Scientist: The target is a DUF3310 domain-containing protein from Bacillota: MSIKDLSVGERIVFRDASNIDQYSEVQQVYCDENQKYYAYVKLTDGRVAMINENTDFISLPKSTSKEVEKTLDEKVNHPSHYTYGDIEIIDFIEQVTKDYKPELAFAIGNAIKYISRANRKNGKEDLDKARWYLNRVFEKWES

The starting minibinder is: MRYVFRRMTFKELLEFLSETLERAEDGGRTEEAVEEALTVIISFLQNIRETGSTDSADVLVPER

Here is the predicted structure of the unmutated complex.
Amino acid sequence: MSIKDLSVGERIVFRDASNIDQYSEVQQVYCDENQKYYAYVKLTDGRVAMINENTDFISLPKSTSKEVEKTLDEKVNHPSHYTYGDIEIIDFIEQVTKDYKPELAFAIGNAIKYISRANRKNGKEDLDKARWYLNRVFEKWES
Amino acid sequence: MRYVFRRMTFKELLEFLSETLERAEDGGRTEEAVEEALTVIISFLQNIRETGSTDSADVLVPER
């Protein structure tokens, strides 16, 4: 399947440069002066990505965006290890910071914890806490 | 709006998060900023898990 065959509004999943599958919707298709096609696609989080002739992608069945998004999320995340919860985020933070100074690891862990909670809990209050801990991270960032 | 892959260290990720949350505070788009921050965190962590790197990741971010 080629990029030139894509239509605006068509839903695709593509594999990015980090080998991560991304759900998206085609926003625009372009052809450059060398007859090469590329497309801008909108990700489920609202960000826009560029894909070109070297990008691996598949077109998805047409349906309502809510149904397609939910179904694809379930299929692409069929191994549930692609789904994030507070426990998985905490485990990753512990792995990344295992060799950091305790006060730095603590500040990083709390900053990310409050970000991960904000939409479910206290919104702006949790963001204020997250920013406070991020400032402490930068104050304490020494080798 | 264009998005690009940017190589980020973990420290640069934390700096990106700080800037994102400060813009939300000034602009009043708190819920959107949280979702953006979480998406970038998750993308970074998935990339580290899949590559085995503990230091840096290629993360899809808005071009600014």

Colleague: All structures and effects on binding here come from computation, not experiment.

Scientist: Binder Tyr3 has no steady contact, while Leu21 rests on target Ile115, Leu127 and Arg131. Do p.Tyr3Gly and p.Leu21Phe make the binder stickier?

Colleague: No, far less sticky, by prediction. No reliable pose emerges. The ring may crowd Leu21's site, or glycine may loosen the first strand.

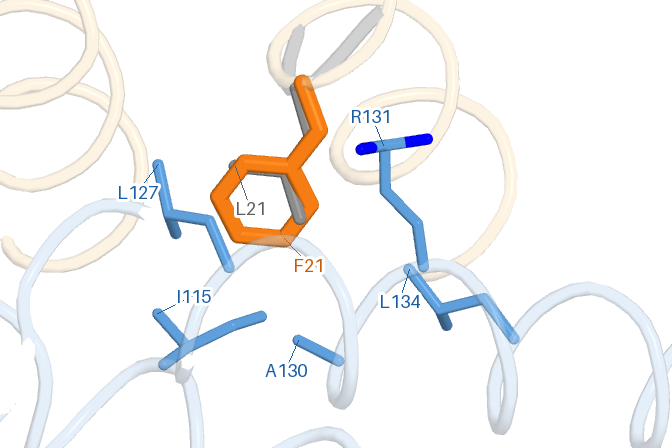
Binder p.Leu21Phe overlaid on the earlier pose near target Ile115, Leu127 and Arg131, with the old side chain gray, the new orange and target residues blue. Each close-up shows one of several predicted models, with close polar atoms joined by dashes; only those that persist from model to model count as bonds in the text.

Scientist: Binder Leu38 lies against target Ile115 and Ser116, and Ile48 grazes target Val96. Would p.Leu38Gln with p.Ile48Val lose grip?

Colleague: No, its predicted grip tightens, so both carry forward. The pose shifts, and Val48 brushes target Phe92 and Gln95. Gln38 keeps leucine's contacts and adds hydrogen bonds to target Asn119 and the backbone of Ile115 and Ser116, suggesting an amide suits this helix end.

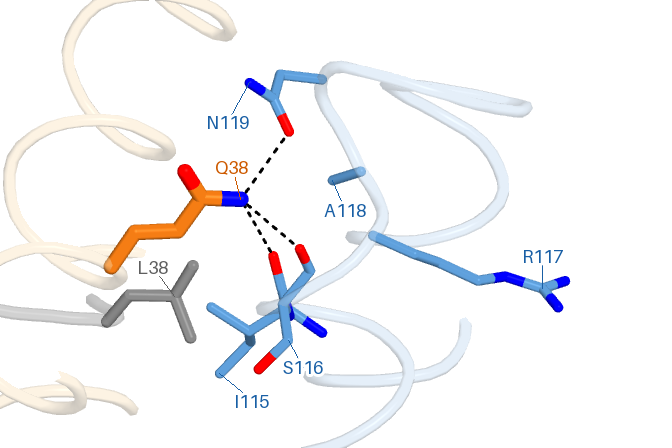
Binder p.Leu38Gln beside target Ile115, Ser116 and Asn119.

Scientist: Binder Gln38 now makes those bonds, and Gln46 skims target Tyr84. Would p.Gln38Leu with p.Gln46Arg beat the best design so far?

Colleague: Probably not; it's predicted to fall short. Arg46 hydrogen-bonds to target Tyr84, but leucine cannot make Gln38's bonds, a plausible cost.

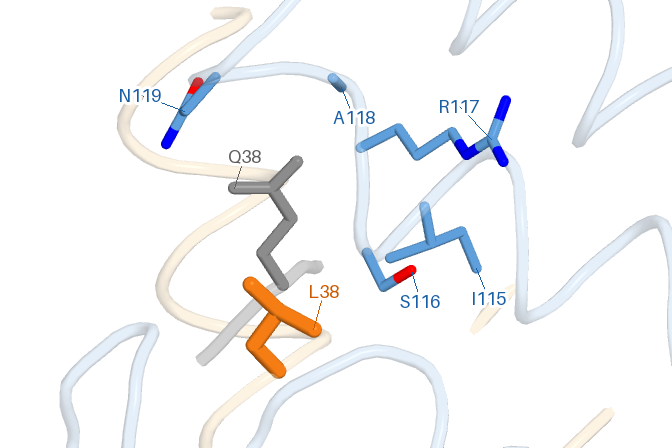
Binder p.Gln38Leu beside target Ile115, Ser116 and Asn119.

Scientist: Binder Met1 and Asp58 have no lasting target contact. Rate p.Met1Gln with p.Asp58Asn: helps, hurts or neutral?

Colleague: It helps in the prediction, and both stay. The pose shifts, but neither new residue holds the target, so contacts don't explain the gain.

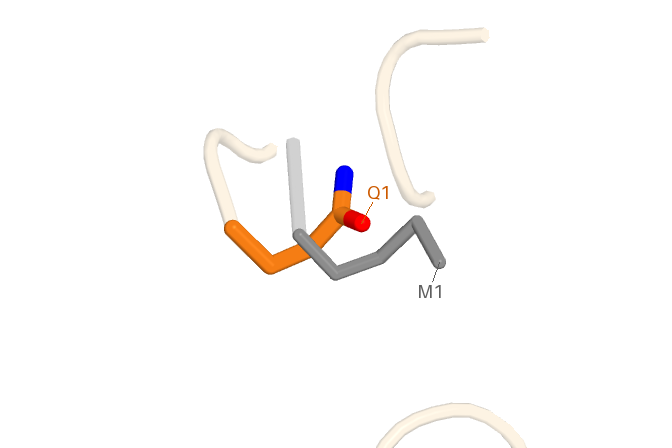
Binder p.Met1Gln, with no target residue close enough to draw.

Scientist: Binder Phe10 sits on target Val96, Tyr100, Ile108 and Ile112, Lys11 on Trp141, and Glu22 on Arg131; Val48 grazes Phe92 and Gln95. Do p.Phe10Tyr, p.Lys11Pro, p.Glu22Met and p.Val48Tyr improve affinity?

Colleague: No, predicted affinity drops sharply, with no dependable pose. Proline may disrupt the first helix, and Tyr10 may bury a hydroxyl in a greasy patch.

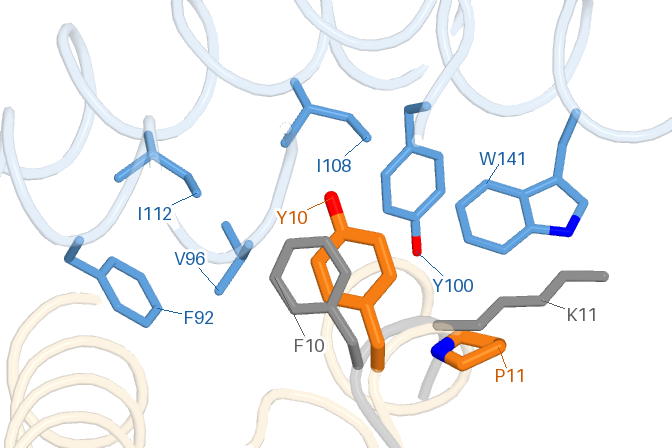
Binder p.Phe10Tyr and p.Lys11Pro overlaid on the earlier pose near target Val96, Ile108 and Trp141.

Scientist: Binder Glu15 touches target Phe138, Ile41 meets Ile112 and Ile115, and Leu45 meets Tyr84, Ile89 and Phe92; Glu35 is free. Tell me what p.Glu15Asp, p.Glu35Arg, p.Ile41Tyr and p.Leu45Phe do to affinity.

Colleague: They lower it greatly, as modelled. Asp15 and Arg35 make only glancing contacts. Tyr41 adds target Ile89 and Ser116, and Phe45 reaches Ile93 and Val96, but the binder shifts and its first helix loses some packing. Two larger side chains may wedge it away.

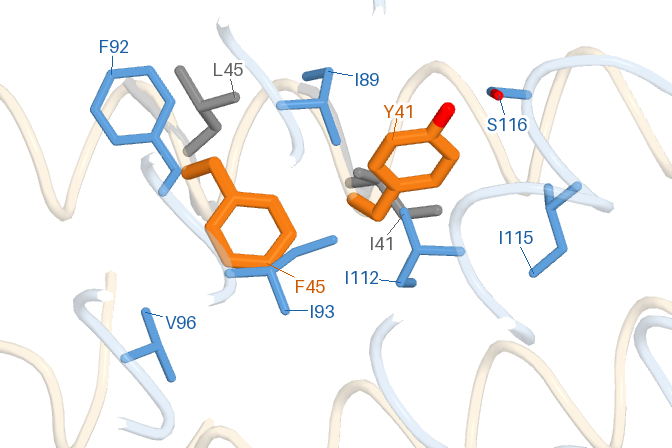
Binder p.Ile41Tyr and p.Leu45Phe near target Phe92, Ile112 and Ile115, with the old binder overlaid on the new pose.

Scientist: Binder Phe10 occupies the target's Val96 patch, Lys11 meets Trp141, Leu21 nestles by Ile115 and Leu127, and Glu35 is free. Do p.Phe10Trp, p.Lys11Arg, p.Leu21Arg and p.Glu35Arg make it stickier?

Colleague: No, it's predicted to be much less sticky, without a trustworthy pose. One suspect is Arg21, which would bring positive charge into a hydrophobic site beside target Arg131.

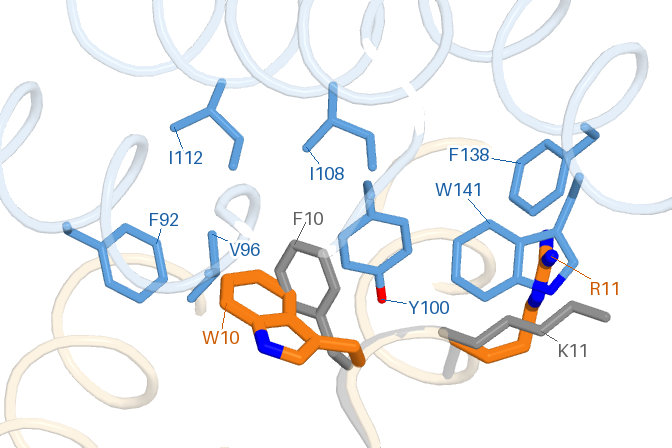
Binder p.Phe10Trp and p.Lys11Arg overlaid on the earlier pose near target Tyr100, Ile108 and Trp141.

Scientist: Binder Phe5 contacts target Met50, and Thr54 contacts target Gln95 and Val96. Would p.Phe5Tyr with p.Thr54Phe lose grip?

Colleague: Yes, the computed grip loosens greatly. Phe54 keeps threonine's partners, while Tyr5 moves to target Arg47 and hydrogen-bonds to target Val48's backbone. The pose shifts, but these contacts hardly explain so large a loss.

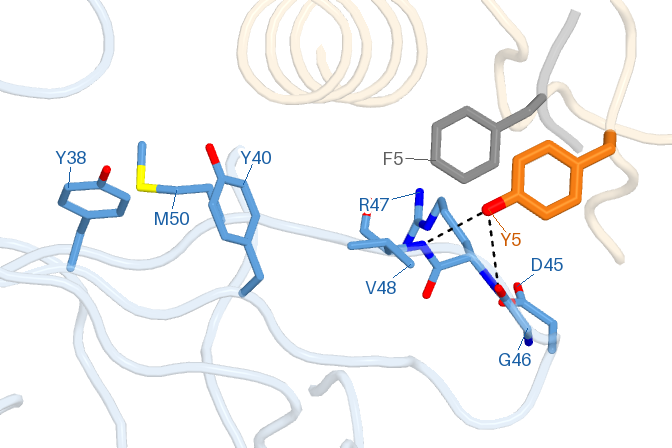
Binder p.Phe5Tyr near target Arg47, Val48 and Met50.

Scientist: Binder Arg7 is free, Lys11 meets target Trp141, Leu17 meets Ile115, and Ile42 meets Tyr84. Would p.Arg7Tyr, p.Lys11Asp, p.Leu17Met and p.Ile42Asn beat the best design so far?

Colleague: Probably not; the prediction falls far short, with no credible pose. Short, polar aspartate and asparagine may cover those aromatic rings poorly.

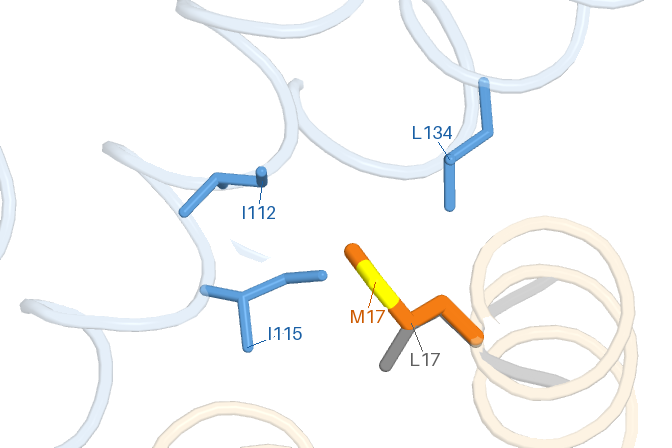
Binder p.Leu17Met overlaid on the earlier pose near target Ile112, Ile115 and Leu134.

Scientist: Binder Glu25 forms a salt bridge with target Arg131, and Leu45 touches Tyr84, Ile89 and Phe92; Leu13 and Gln46 lack steady partners. How do you rate p.Leu13Phe, p.Glu25Leu, p.Leu45Ala and p.Gln46Arg?

Colleague: They're predicted to help, and all four carry forward. In a shifted pose, Phe13 and Ala45 touch target Phe92, Leu25 lies across Lys124, Leu127, Asp128 and Arg131, and Arg46 pairs with Glu88. Leucine may suit the carbon stems of those charged residues, and alanine may let the helix settle closer, though no mutation is isolated.

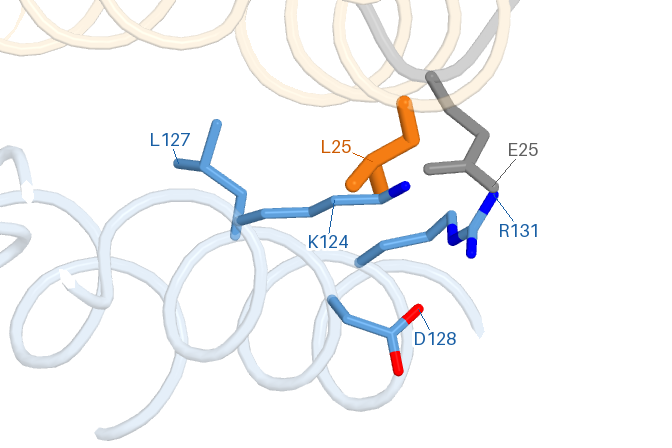
Binder p.Glu25Leu near target Lys124, Leu127, Asp128 and Arg131, with the old binder overlaid on the new pose.

Scientist: Binder Glu22 now pairs with target Arg131, and Ser43 brushes target Ile58. Do p.Glu22Lys and p.Ser43Asn improve affinity?

Colleague: No, predicted affinity drops. Asn43 has no steady partner, and Lys22 scarcely reaches target Arg131, probably repelled by it. Binder Asp26 takes over that salt bridge, but Arg46 loses its own.

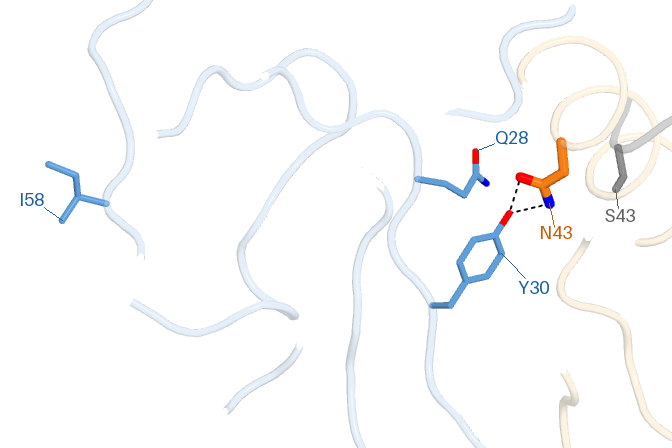
Binder p.Ser43Asn near target Gln28, Tyr30 and Ile58.

Scientist: Binder Val4 skims target Asp21, and Asn58 hydrogen-bonds to target Asp56. What do p.Val4Leu and p.Asn58Phe do to affinity?

Colleague: They leave it about unchanged, as computed, so neither is kept. Leu4 loses contact, while Phe58 settles on target Val13 and Ile58. The first strand's contacts rearrange, with gains perhaps offsetting losses.

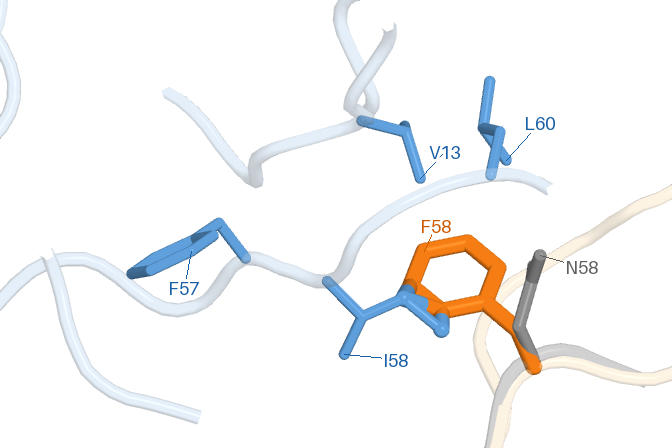
Binder p.Asn58Phe near target Val13 and Ile58, with the old binder overlaid on the new pose.

Scientist: Binder Phe5 now touches target Arg15, Asp56 and Phe57, with backbone bonds to Arg15 and Asp21. Phe10 meets Val96, Tyr100 and Ile108. Do p.Phe5Ile and p.Phe10Trp make it stickier?

Colleague: No, less sticky in the model. Ile5 loses contact. Trp10 hydrogen-bonds to target Tyr100, but binder Leu14 leaves Ile108, so the larger ring may displace its neighbour.

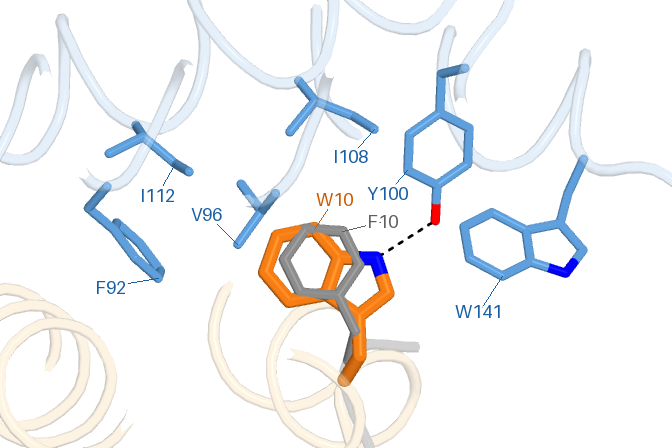
Binder p.Phe10Trp near target Val96, Tyr100 and Ile108.

Scientist: Binder Ser18 touches target Phe138, and Ile41 touches Phe92, Ile112 and Ile115. Would p.Ser18Arg with p.Ile41Val lose grip?

Colleague: No, the expected grip stays about the same, and neither is adopted. Arg18 adds target Leu134 and Asn135, while the shorter Val41 keeps only Phe92. The changes may cancel.

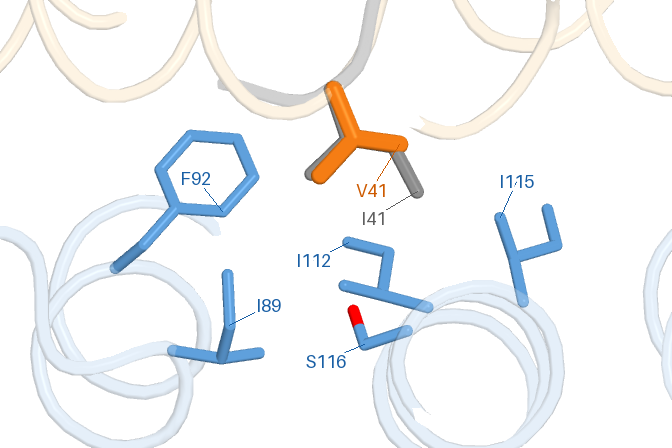
Binder p.Ile41Val near target Phe92, Ile112 and Ile115.

Scientist: Binder Phe5 holds the target's strands, Phe13 meets Phe92, Ser18 meets Phe138, and Arg46 pairs with Glu88. Would p.Phe5Met, p.Phe13Leu, p.Ser18Leu and p.Arg46Glu beat the best design so far?

Colleague: Probably not; they're predicted to be even, so nothing is kept. Met5 loses contact and Leu13 only grazes target Phe92. Glu46 hydrogen-bonds to Tyr84 instead, and Leu18 spreads over Arg131, Leu134 and Phe138, possibly compensating.

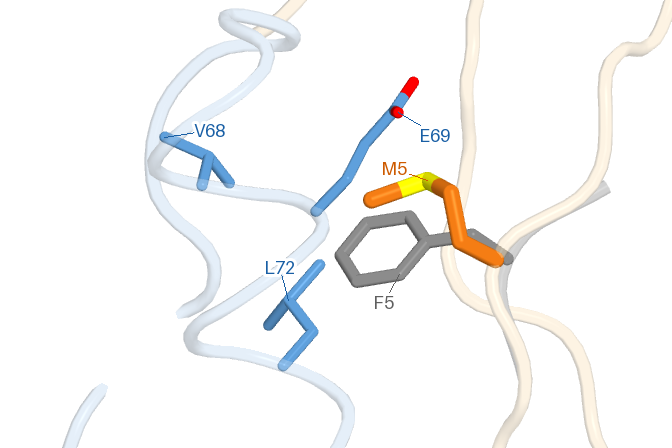
Binder p.Phe5Met near target Val68, Glu69 and Leu72, with the old binder overlaid on the new pose.

Scientist: Binder Ala33 is free, and Ala37 just reaches target Ile115. Do p.Ala33Gln and p.Ala37Trp help, hurt or neither?

Colleague: They hurt, by prediction. Gln33 stays free. Trp37 contacts target Ile115, Ala118 and Leu127 and bonds to Ile115's backbone, but binder Leu25 and Thr30 lose target Lys124. Its bulk may push them off.

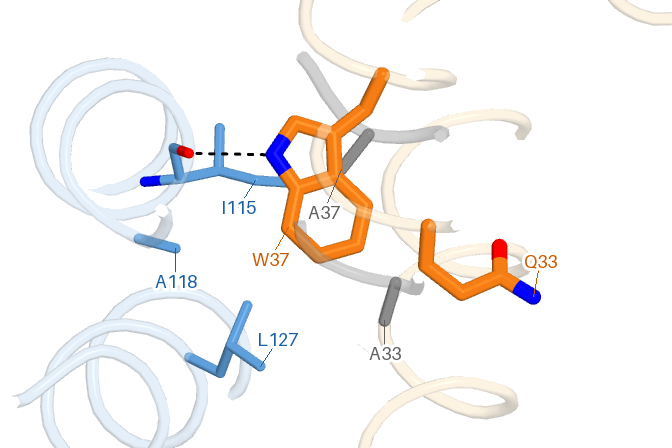
Binder p.Ala37Trp and p.Ala33Gln, with target Ile115, Ala118 and Leu127.

Scientist: Binder Tyr3 rests on target Leu60 and makes a backbone bond to Tyr23; Ile42 meets target Ile58. Do p.Tyr3Val and p.Ile42Tyr improve affinity?

Colleague: No, modelled affinity falls. Val3 merely brushes target Arg15, and Tyr42 switches to Tyr84. Binder Phe5 and Leu60 also lose contacts, suggesting a weaker hold on the target's strands.

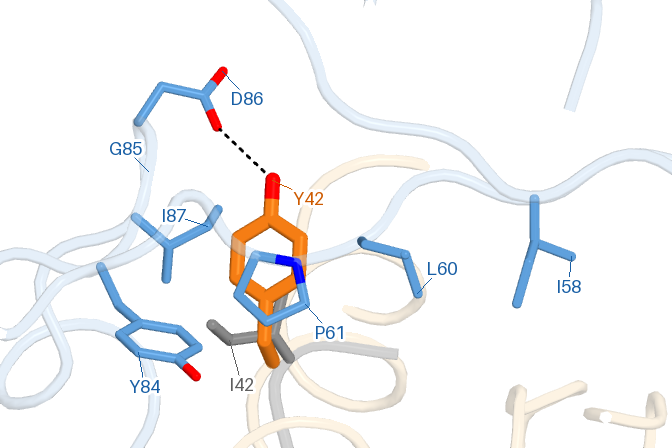
Binder p.Ile42Tyr near target Ile58 and Tyr84.

Scientist: Which design is best overall?

Colleague: The one combining p.Met1Gln, p.Leu13Phe, p.Glu25Leu, p.Leu38Gln, p.Leu45Ala, p.Gln46Arg, p.Ile48Val and p.Asp58Asn, predicted to bind far better than the start: QRYVFRRMTFKEFLEFLSETLERALDGGRTEEAVEEAQTVIISFARNVRETGSTDSANVLVPER

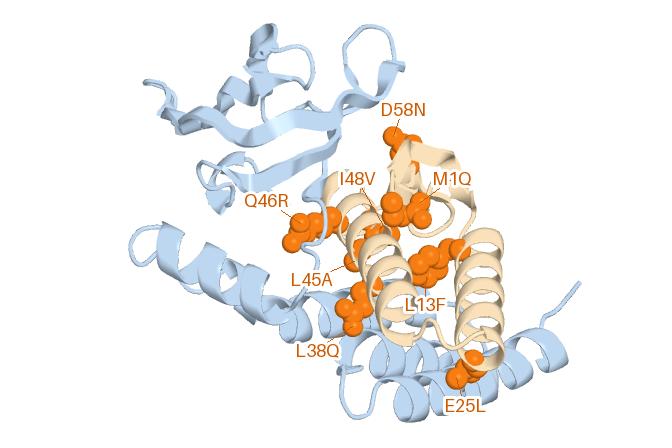
The final complex, with the target pale blue, the binder pale orange and side chains that differ from the start as orange spheres.

Scientist: What does this target want from a binder?

Colleague: The predictions favor a snug hydrophobic face: binder Phe10, Leu14, Leu17, Leu21 and Leu25 along the target helices bearing Ile108, Ile115, Leu127 and Phe138, with Ile41, Phe44 and a small residue at 45 around target Phe92. At the edges, they favor binder Gln38 bonding to the target's backbone and an acidic residue at 22 facing target Arg131. Binder Tyr3 and Phe5 reach the target's strands and Arg46 pairs with Glu88, though Phe5 and Arg46 appear replaceable in combination.

Because mutations came in groups, these preferences are inferences. The predictions argue against extra bulk at binder positions 10, 21, 37, 41 and 45, proline within the first helix, and positive charge at 21 or 22.